# Side-chain replacements in a minibinder against a Sphingomonas AraC effector-binding domain-containing protein

The target is an AraC effector-binding domain-containing protein from an unclassified Sphingomonas.

Target sequence (possibly a single domain): MTPRLVDGAALHLAGIRRRHAPGKMPAESRRQWMDLVALGNLPGQVSQIAYGLHLEAPDAATVDYFTAVEVAGFDGLPDTVERMILPAQRYAMFAHDGHVNDARTLRARIAAEHGGKFGTPDFERFHESFDPISATGRIELWFPLAP

Starting binder sequence: RRRERFRRLLDSGLSDAQFEFILRWVALYLAQFMDDADDDDDDDDGFSDDEQAELKKIRRELTEVYQKYLADGGREEYRRELISILKRFFDIVY

Modelled complex:
């Protein structure tokens, strides 16, 4: 599987960060996404593109997951909203056009095939053109390139 | 609480982009919940048999009404119907 190499701009991200046990991740992340949606538009939100970020976890019993949207800056954000800046950096980007459930499998396969090449956080980027009925659309998997 | 927050959001005069964002993520929730090969997800969510049956019905209704919404260029009648369906979804999930 061959990625595109892309230079990503710095991102200001705002959303909901939670830690999960790996076995509970499917159900708990579904709830986490709904909690993000329930915030509505955040102050300074620049698009309806959504990000699911896999942060560096403190141990193997933890998945540290951040569901977010891009904002222009952090002014006016509620105290309940987590903030993160990703620096401008290079990524390996894998595009998936298909069912959302296949994207999870794809991420696992990429990690196995390309282990050791990528940094953290890696993230899912959901395009605004995603079809809600078929649960299909363009989902990008972005992996920081290790320096 | 969260149920009341969702109801307020849905009644707030959402832009088309916001509305479709909500639809997208509710549809994703339903697809992951019902189409996942791992059957344990249903039990982990804690839904009763009646709630699971209602969620299946909600998915079917969303599919049917959303197709009409797209075909008719986002007619307000279908938008209101979709909002009603979304409220039923959130009443079960939250």
């Amino acid at each position: 599987m061959t990625p595109r190499l892309v230079d990503g701009a710095a991102l200001h991200l705002a959303g909901i960060r939670r830690r999960h046990a790996p076995g509970k991740m499917p159900a708990e992340s579904r709830r986490q996404w709904m909690d993000l949606v329930a915030l509505g538009n955040l102050p300074g939100q620049v698009s309806q593109i959504a990000y699911g970020l896999h942060l560096e976890a403190p141990d193997a019993a933890t998945v540290d997951y951040f569901t977010a949207v891009e904002v222009a800056g952090f002014d006016g954000l509620p105290d309940t909203v987590e903030r993160m800046i990703l620096p401008a950096q290079r990524y390996a980007m894998f595009a998936h056009d298909g069912h959302v459930n296949d994207a999870r499998t794809l991420r696992a396969r990429i990690a196995a095939e390309h282990g050791g090449k990528f940094g953290t956080p890696d993230f899912e980027r959901f395009h605004e053109s995603f079809d809600p009925i078929s649960a299909t659309g363009r989902i990008e998997l972005w992996f920081p390139l290790a320096p | 609480r969260r149920r009341e927050r969702f109801r307020r959001l849905l009644d707030s005069g959402l832009s088309d982009a916001q509305f479709e964002f909500i639809l997208r993520w509710v549809a994703l929730y339903l697809a992951q919940f019902m189409d996942d090969a791992d059957d344990d997800d249903d039990d982990d969510d804690g839904f009763s048999d009646d709630e699971q049956a209602e969620l299946k019905k909600i998915r079917r209704e969303l599919t049917e009404v959303y197709q009409k919404y797209l075909a008719d260029g986002g007619r307000e009648e279908y938008r209101r119907e979709l909002i009603s369906i979304l409220k039923r979804f959130f009443d079960i999930v939250y």

No binding was measured; all structures and outcomes described here are computed predictions.

Design 1. Arg24Glu yields a binder predicted to grip the target far less firmly than the baseline, here the starting sequence. Arg24, in binder helix 2, hydrogen-bonds to the backbone of target Glu128 and lies against Glu128, Phe130 and Pro132. With glutamate, no reliable binding arrangement emerges. A negative charge beside this acidic target loop is a plausible cause, and the replacement is dropped.

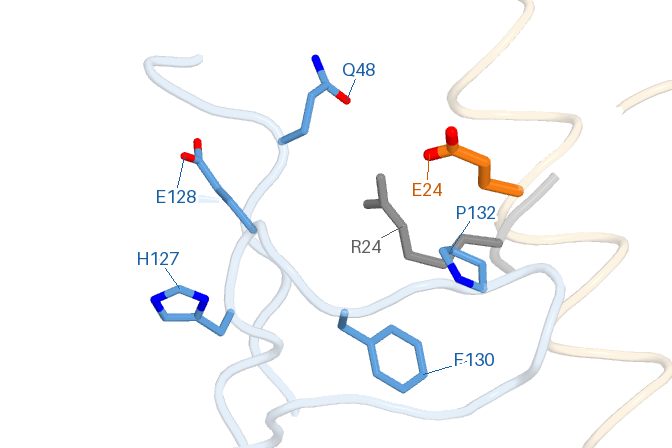
Arg24Glu near target Gln48, His127, Glu128, Phe130 and Pro132, with the old side chain in gray, the new one in orange and target residues in blue. Dashes in these pictures mark polar contacts in a single prediction; some don't hold up in repeat predictions, and the text doesn't count them.

Design 2. Arg60Glu with Val93Ile amounts to a predicted upgrade to binding. Position 60, in binder helix 3, has no lasting target contact before or after. In helix 4, Val93 only grazes target Arg31, whereas Ile93 makes a backbone hydrogen bond to it and reaches target Met34, which binder Tyr94 relinquishes. Binder Asp36 also gains a salt bridge to target Arg30. The larger hydrophobic side chain may suit Met34, although neither replacement is tested alone. Both enter the baseline.

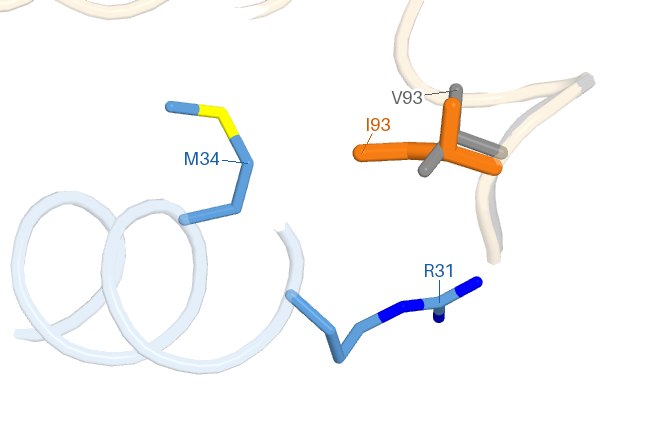
Val93Ile beside target Arg31 and Met34.

Design 3. With Ala31His in place, the binder is expected to roughly match the baseline. Ala31, in helix 2, skims target Ala135. Histidine rests against that residue and makes a backbone hydrogen bond to target Asn101. The site appears to have room for a ring without rewarding it, and alanine stays.

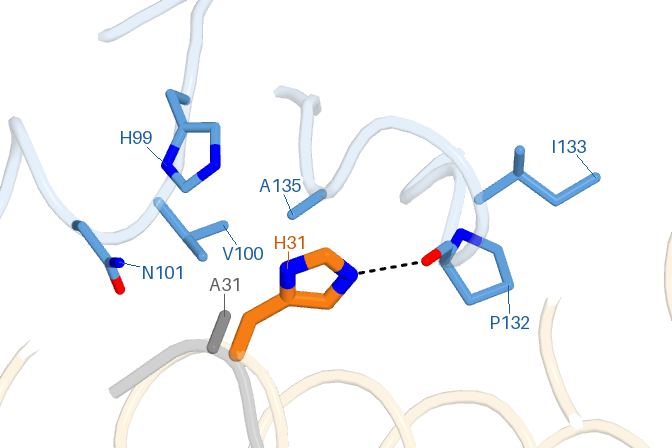
Ala31His among target His99, Val100, Asn101, Pro132, Ile133 and Ala135.

Design 4. Gln32Met yields a binder predicted to hold the target much less firmly than the baseline. Methionine preserves this helix 2 position's contact with target Arg30 and adds Val100, while binder Asp35 gains a hydrogen bond to target His99. However, the salt bridge from binder Asp36 to Arg30 disappears, and binder Phe21 and Arg24 lose touch with target Ala50 and Phe130, respectively. A polar amide may suit the arginine's surroundings better, with methionine shifting how the helix sits. Glutamine is retained.

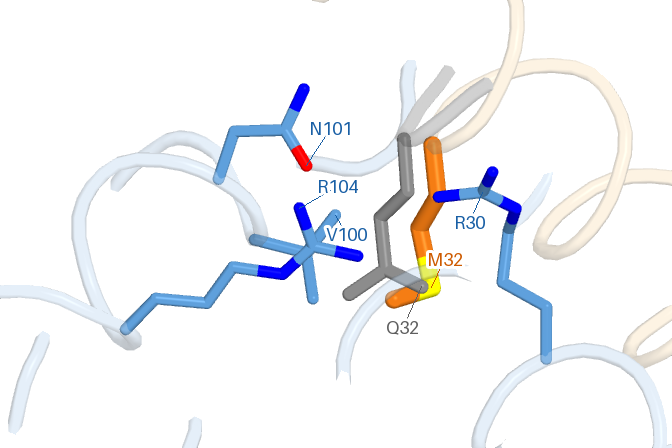
Gln32Met near target Arg30, Val100, Asn101 and Arg104.

Design 5. Tyr29Arg with Asp42Gln represents a large predicted downgrade to binding. Tyr29, in binder helix 2, lies against target Arg30 and Met34, while Asp42, in a binder loop, has no persistent contact. The altered binder cannot be placed reliably on the target. Exchanging an aromatic ring for a positive charge beside Arg30 is the likelier cause, but the loss of an acidic residue may contribute. Neither replacement is kept.

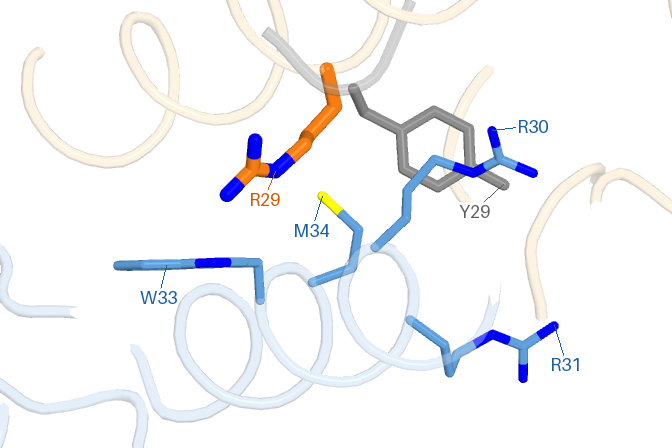
Tyr29Arg near target Arg30, Arg31, Trp33 and Met34.

Design 6. With Phe6Ala in place, the binder is predicted to outperform the baseline. Phe6, in helix 1, touches target Ala38, whereas alanine has no regular target contact. The contacts do not explain the gain, though the ring is evidently dispensable in the model. Ala6 is carried forward.

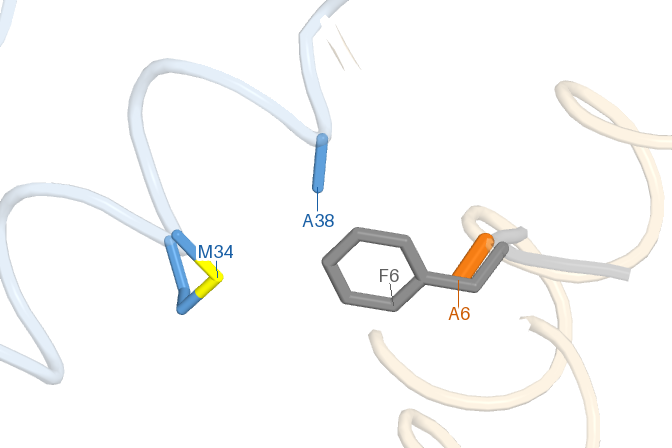
Phe6Ala near target Met34 and Ala38.

Design 7. Gln32Met with Phe33Gly yields a binder expected to grip less firmly than the baseline. In binder helix 2, Met32 again adds target Val100 to its Arg30 contact and now makes a backbone hydrogen bond to Asn101. Position 33 only brushes Arg30 as either residue. New hydrogen bonds from binder Tyr29 to target Arg30 and from binder Asp35 to target His99 do not rescue the design. The result agrees with methionine's effect in design 4, and glycine may also loosen the helix. Both replacements are discarded.

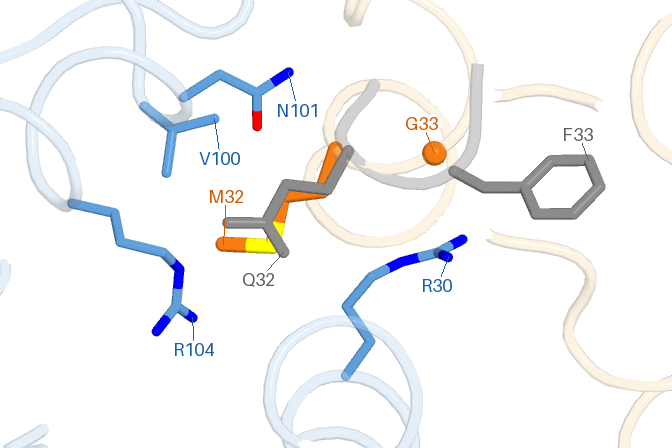
Gln32Met and Phe33Gly near target Arg30, Val100, Asn101 and Arg104.

Design 8. Leu28Ile with Leu70Arg counts as an upgrade to predicted binding. Ile28, in binder helix 2, keeps leucine's hydrophobic contacts with target Val100 and Phe130. In helix 3, Leu70 scarcely reaches target Ile133, whereas Arg70 forms a salt bridge with target Asp131. Binder Ala17 and Gln32 also gain contacts with target Gln48 and Arg104, respectively. The new charge pair is an attractive explanation, but its effect is not isolated. Both replacements join the baseline.

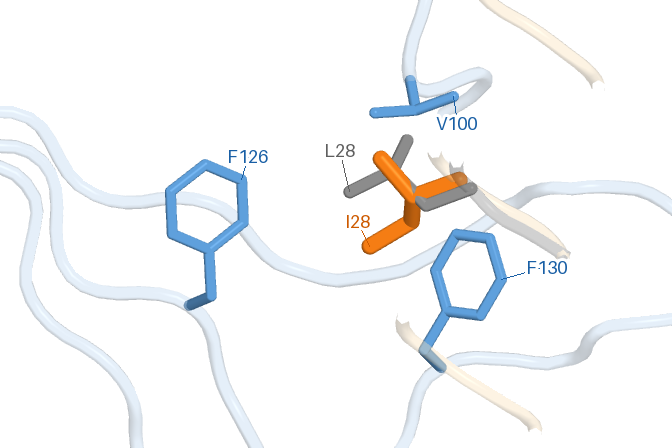
Leu28Ile beside target Val100, Phe126 and Phe130.

Design 9. With Ala31His introduced into this newer baseline, predicted binding is again about level. Binder Ala31 already makes the backbone hydrogen bond to target Asn101. Histidine keeps it and adds contacts with His99 and Ala135, while binder Phe33 settles against target Arg30. The extra contact brings no clear benefit, so alanine remains.

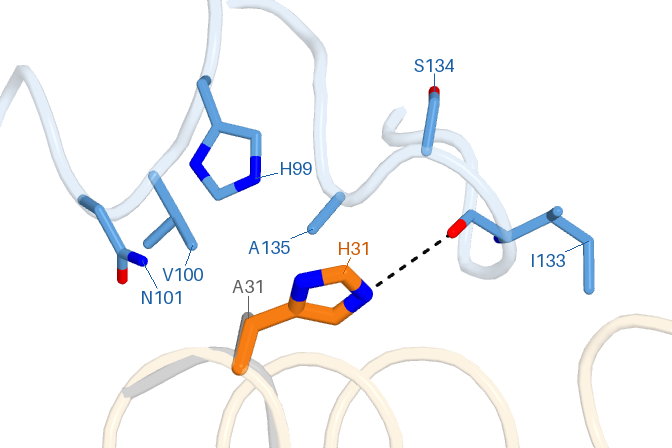
Ala31His among target His99, Val100, Asn101, Ile133, Ser134 and Ala135.

Design 10. Asp49Glu yields a binder predicted to grip about as firmly as the baseline. Neither residue at this helix 3 position engages the target consistently. Lengthening an acidic side chain away from the interface probably changes little, and the replacement is not adopted.

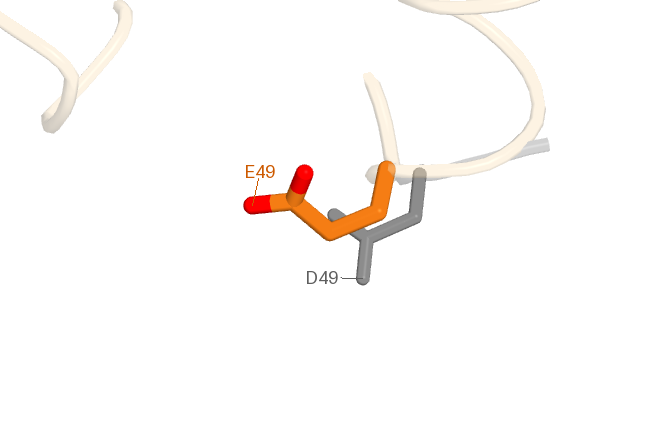
Asp49Glu, with no target residue near enough to be drawn.

Design 11. Trp25Leu with Leu82Ala can be regarded as neutral for predicted binding. Trp25, in binder helix 2, occupies a hydrophobic patch formed by target Trp33, Val37, Ala50 and Phe126. Leucine retains all but Phe126, which binder Ile28 now reaches, and binder Phe21 gains target Val69. These neighbors may compensate for the smaller side chain. Position 82, in helix 4, stays clear of the interface. The baseline is unchanged.

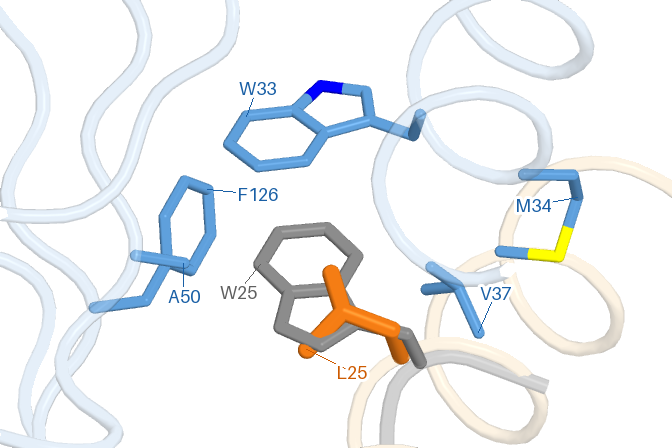
Trp25Leu near target Trp33, Met34, Val37, Ala50 and Phe126.

Design 12. With Ala17Gly and Phe33Gly in place, the binder is predicted to underperform the baseline. Removing the methyl group at position 17 leaves only a glancing contact with target Gln48, and position 33 remains marginal to target Arg30. Elsewhere, the binder loses the Asp36 salt bridge to Arg30, the Gln32 contact with target Arg104 and the Phe90 contact with target Met34. Both glycines fall in helix 2 and may destabilize it, although their effects cannot be separated. Neither is retained.

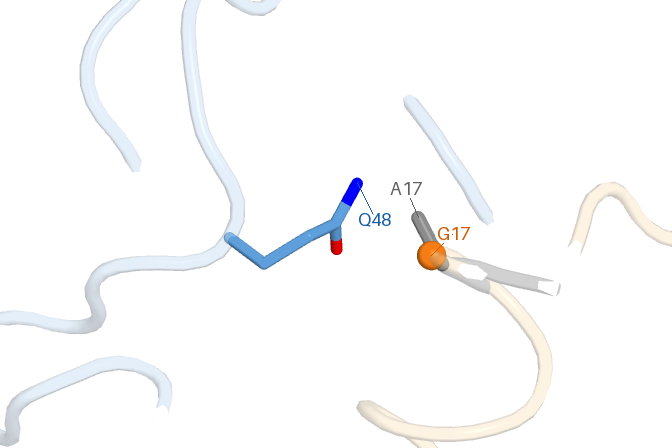
Ala17Gly beside target Gln48.

Design 13. Arg24Ala yields a binder whose modelled grip is about as firm as the baseline's. Alanine still touches target Phe130 but gives up arginine's hydrogen bonds to the backbone of target Gln48 and Glu128. Binder Ala17 also loses Gln48, while binder Phe33 gains target Arg30. Since arginine appears dispensable, the setback in design 1 more likely reflects the introduced negative charge than the lost hydrogen bonding. Arg24 stays.

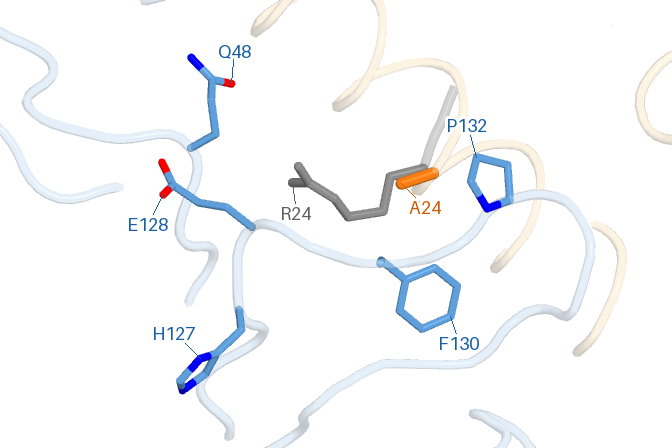
Arg24Ala near target Gln48, His127, Glu128, Phe130 and Pro132.

Design 14. Gln67Arg is an essentially neutral replacement for predicted binding. Both side chains lie against target Ile133 from binder helix 3, presumably through their aliphatic portions, and the added charge finds no partner. Binder Tyr94 loses some contact with target Asp35 at no evident cost. Glutamine is kept.

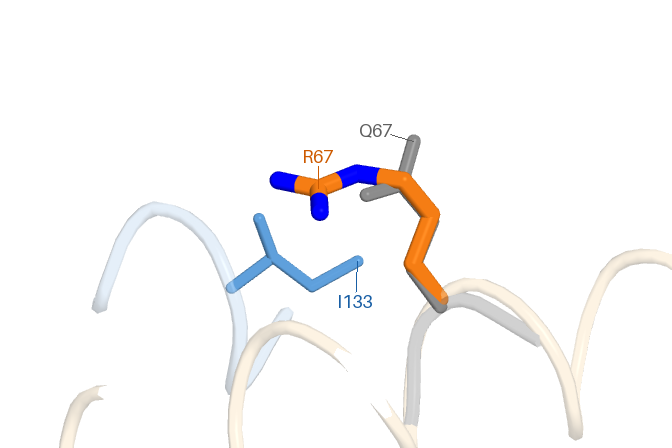
Gln67Arg beside target Ile133.

Design 15. With Gln67Tyr and Phe89Tyr in place, the binder is predicted to fall far below the baseline. Tyr67 still meets target Ile133, and Tyr89, in binder helix 4, still meets target Met34. The changes appear along helix 2: binder Arg24 moves from target Glu128 to the His127 backbone and Pro132, Ala27 gains target Ile133, and Ala31 loses its hydrogen bond to target Asn101. A rigid ring at 67 or a hydroxyl near Met34 could displace the binder, but the design does not distinguish them. Both are dropped.

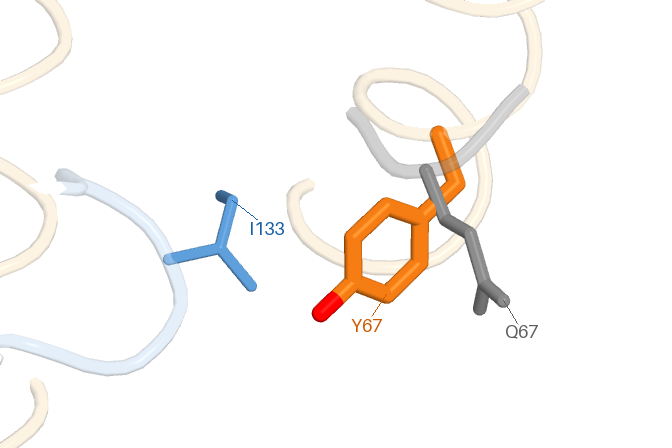
Gln67Tyr beside target Ile133.

Design 16. Thr63Lys yields a binder expected to hold the target about as firmly as the baseline. Lysine preserves this helix 3 position's contact with target Ile133, probably through its methylene chain, and forms no salt bridge. Threonine is retained.

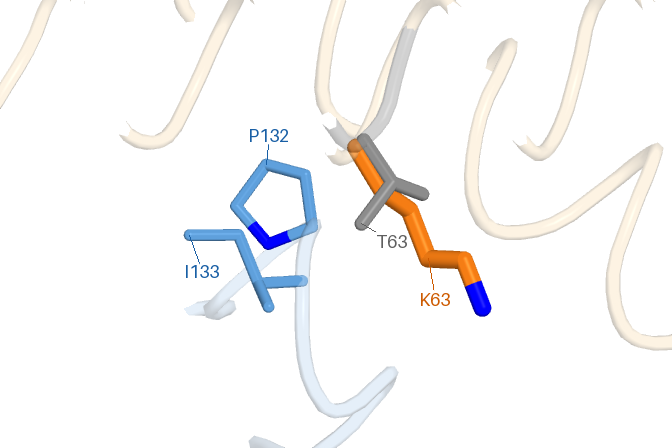
Thr63Lys near target Pro132 and Ile133.

The best binder overall is design 8, which carries Phe6Ala, Leu28Ile, Arg60Glu, Leu70Arg and Val93Ile. It is predicted to bind far better than the starting sequence, with a confidently modelled interface.

Final binder sequence: RRRERARRLLDSGLSDAQFEFILRWVAIYLAQFMDDADDDDDDDDGFSDDEQAELKKIREELTEVYQKYRADGGREEYRRELISILKRFFDIIY

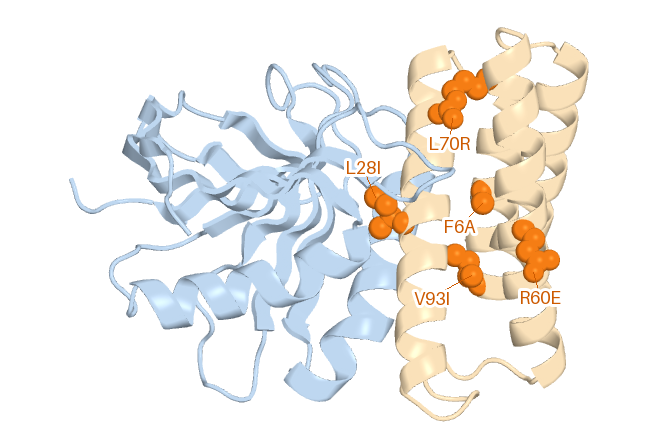
The final complex, with the target in pale blue, the binder in pale orange and side chains that differ from the start as orange spheres.

The predictions favor an interface built around binder helix 2. Its hydrophobic residues Phe21, Ile22, Trp25 and Ile28 cover target Trp33, Val37, Ala50, Val100, Phe126 and Phe130, and leucine appears acceptable at 25. Tyr29 lies across target Arg30 and Met34, and nonpolar Phe89, Phe90 and Ile93 enclose Met34 from helix 4. Around this core, the favored design has glutamine at 32 and aspartates at 35, 36 and 45 facing target Arg30 and Arg104. Its helix 3 presents Tyr66 to target Pro132 and Ile133, and Arg70 to target Asp131. Arg70 and Ile93 each arrive with a second replacement, so their individual value remains an inference.

The modelled interface tolerates alanine at binder position 24, histidine at 31, lysine at 63 and arginine at 67, and prefers alanine to phenylalanine at 6. The predictions argue most directly against glutamate at 24 and methionine at 32. On the evidence of paired replacements only, they also discourage arginine at 29, glycines in helix 2, and the combination of tyrosines at 67 and 89.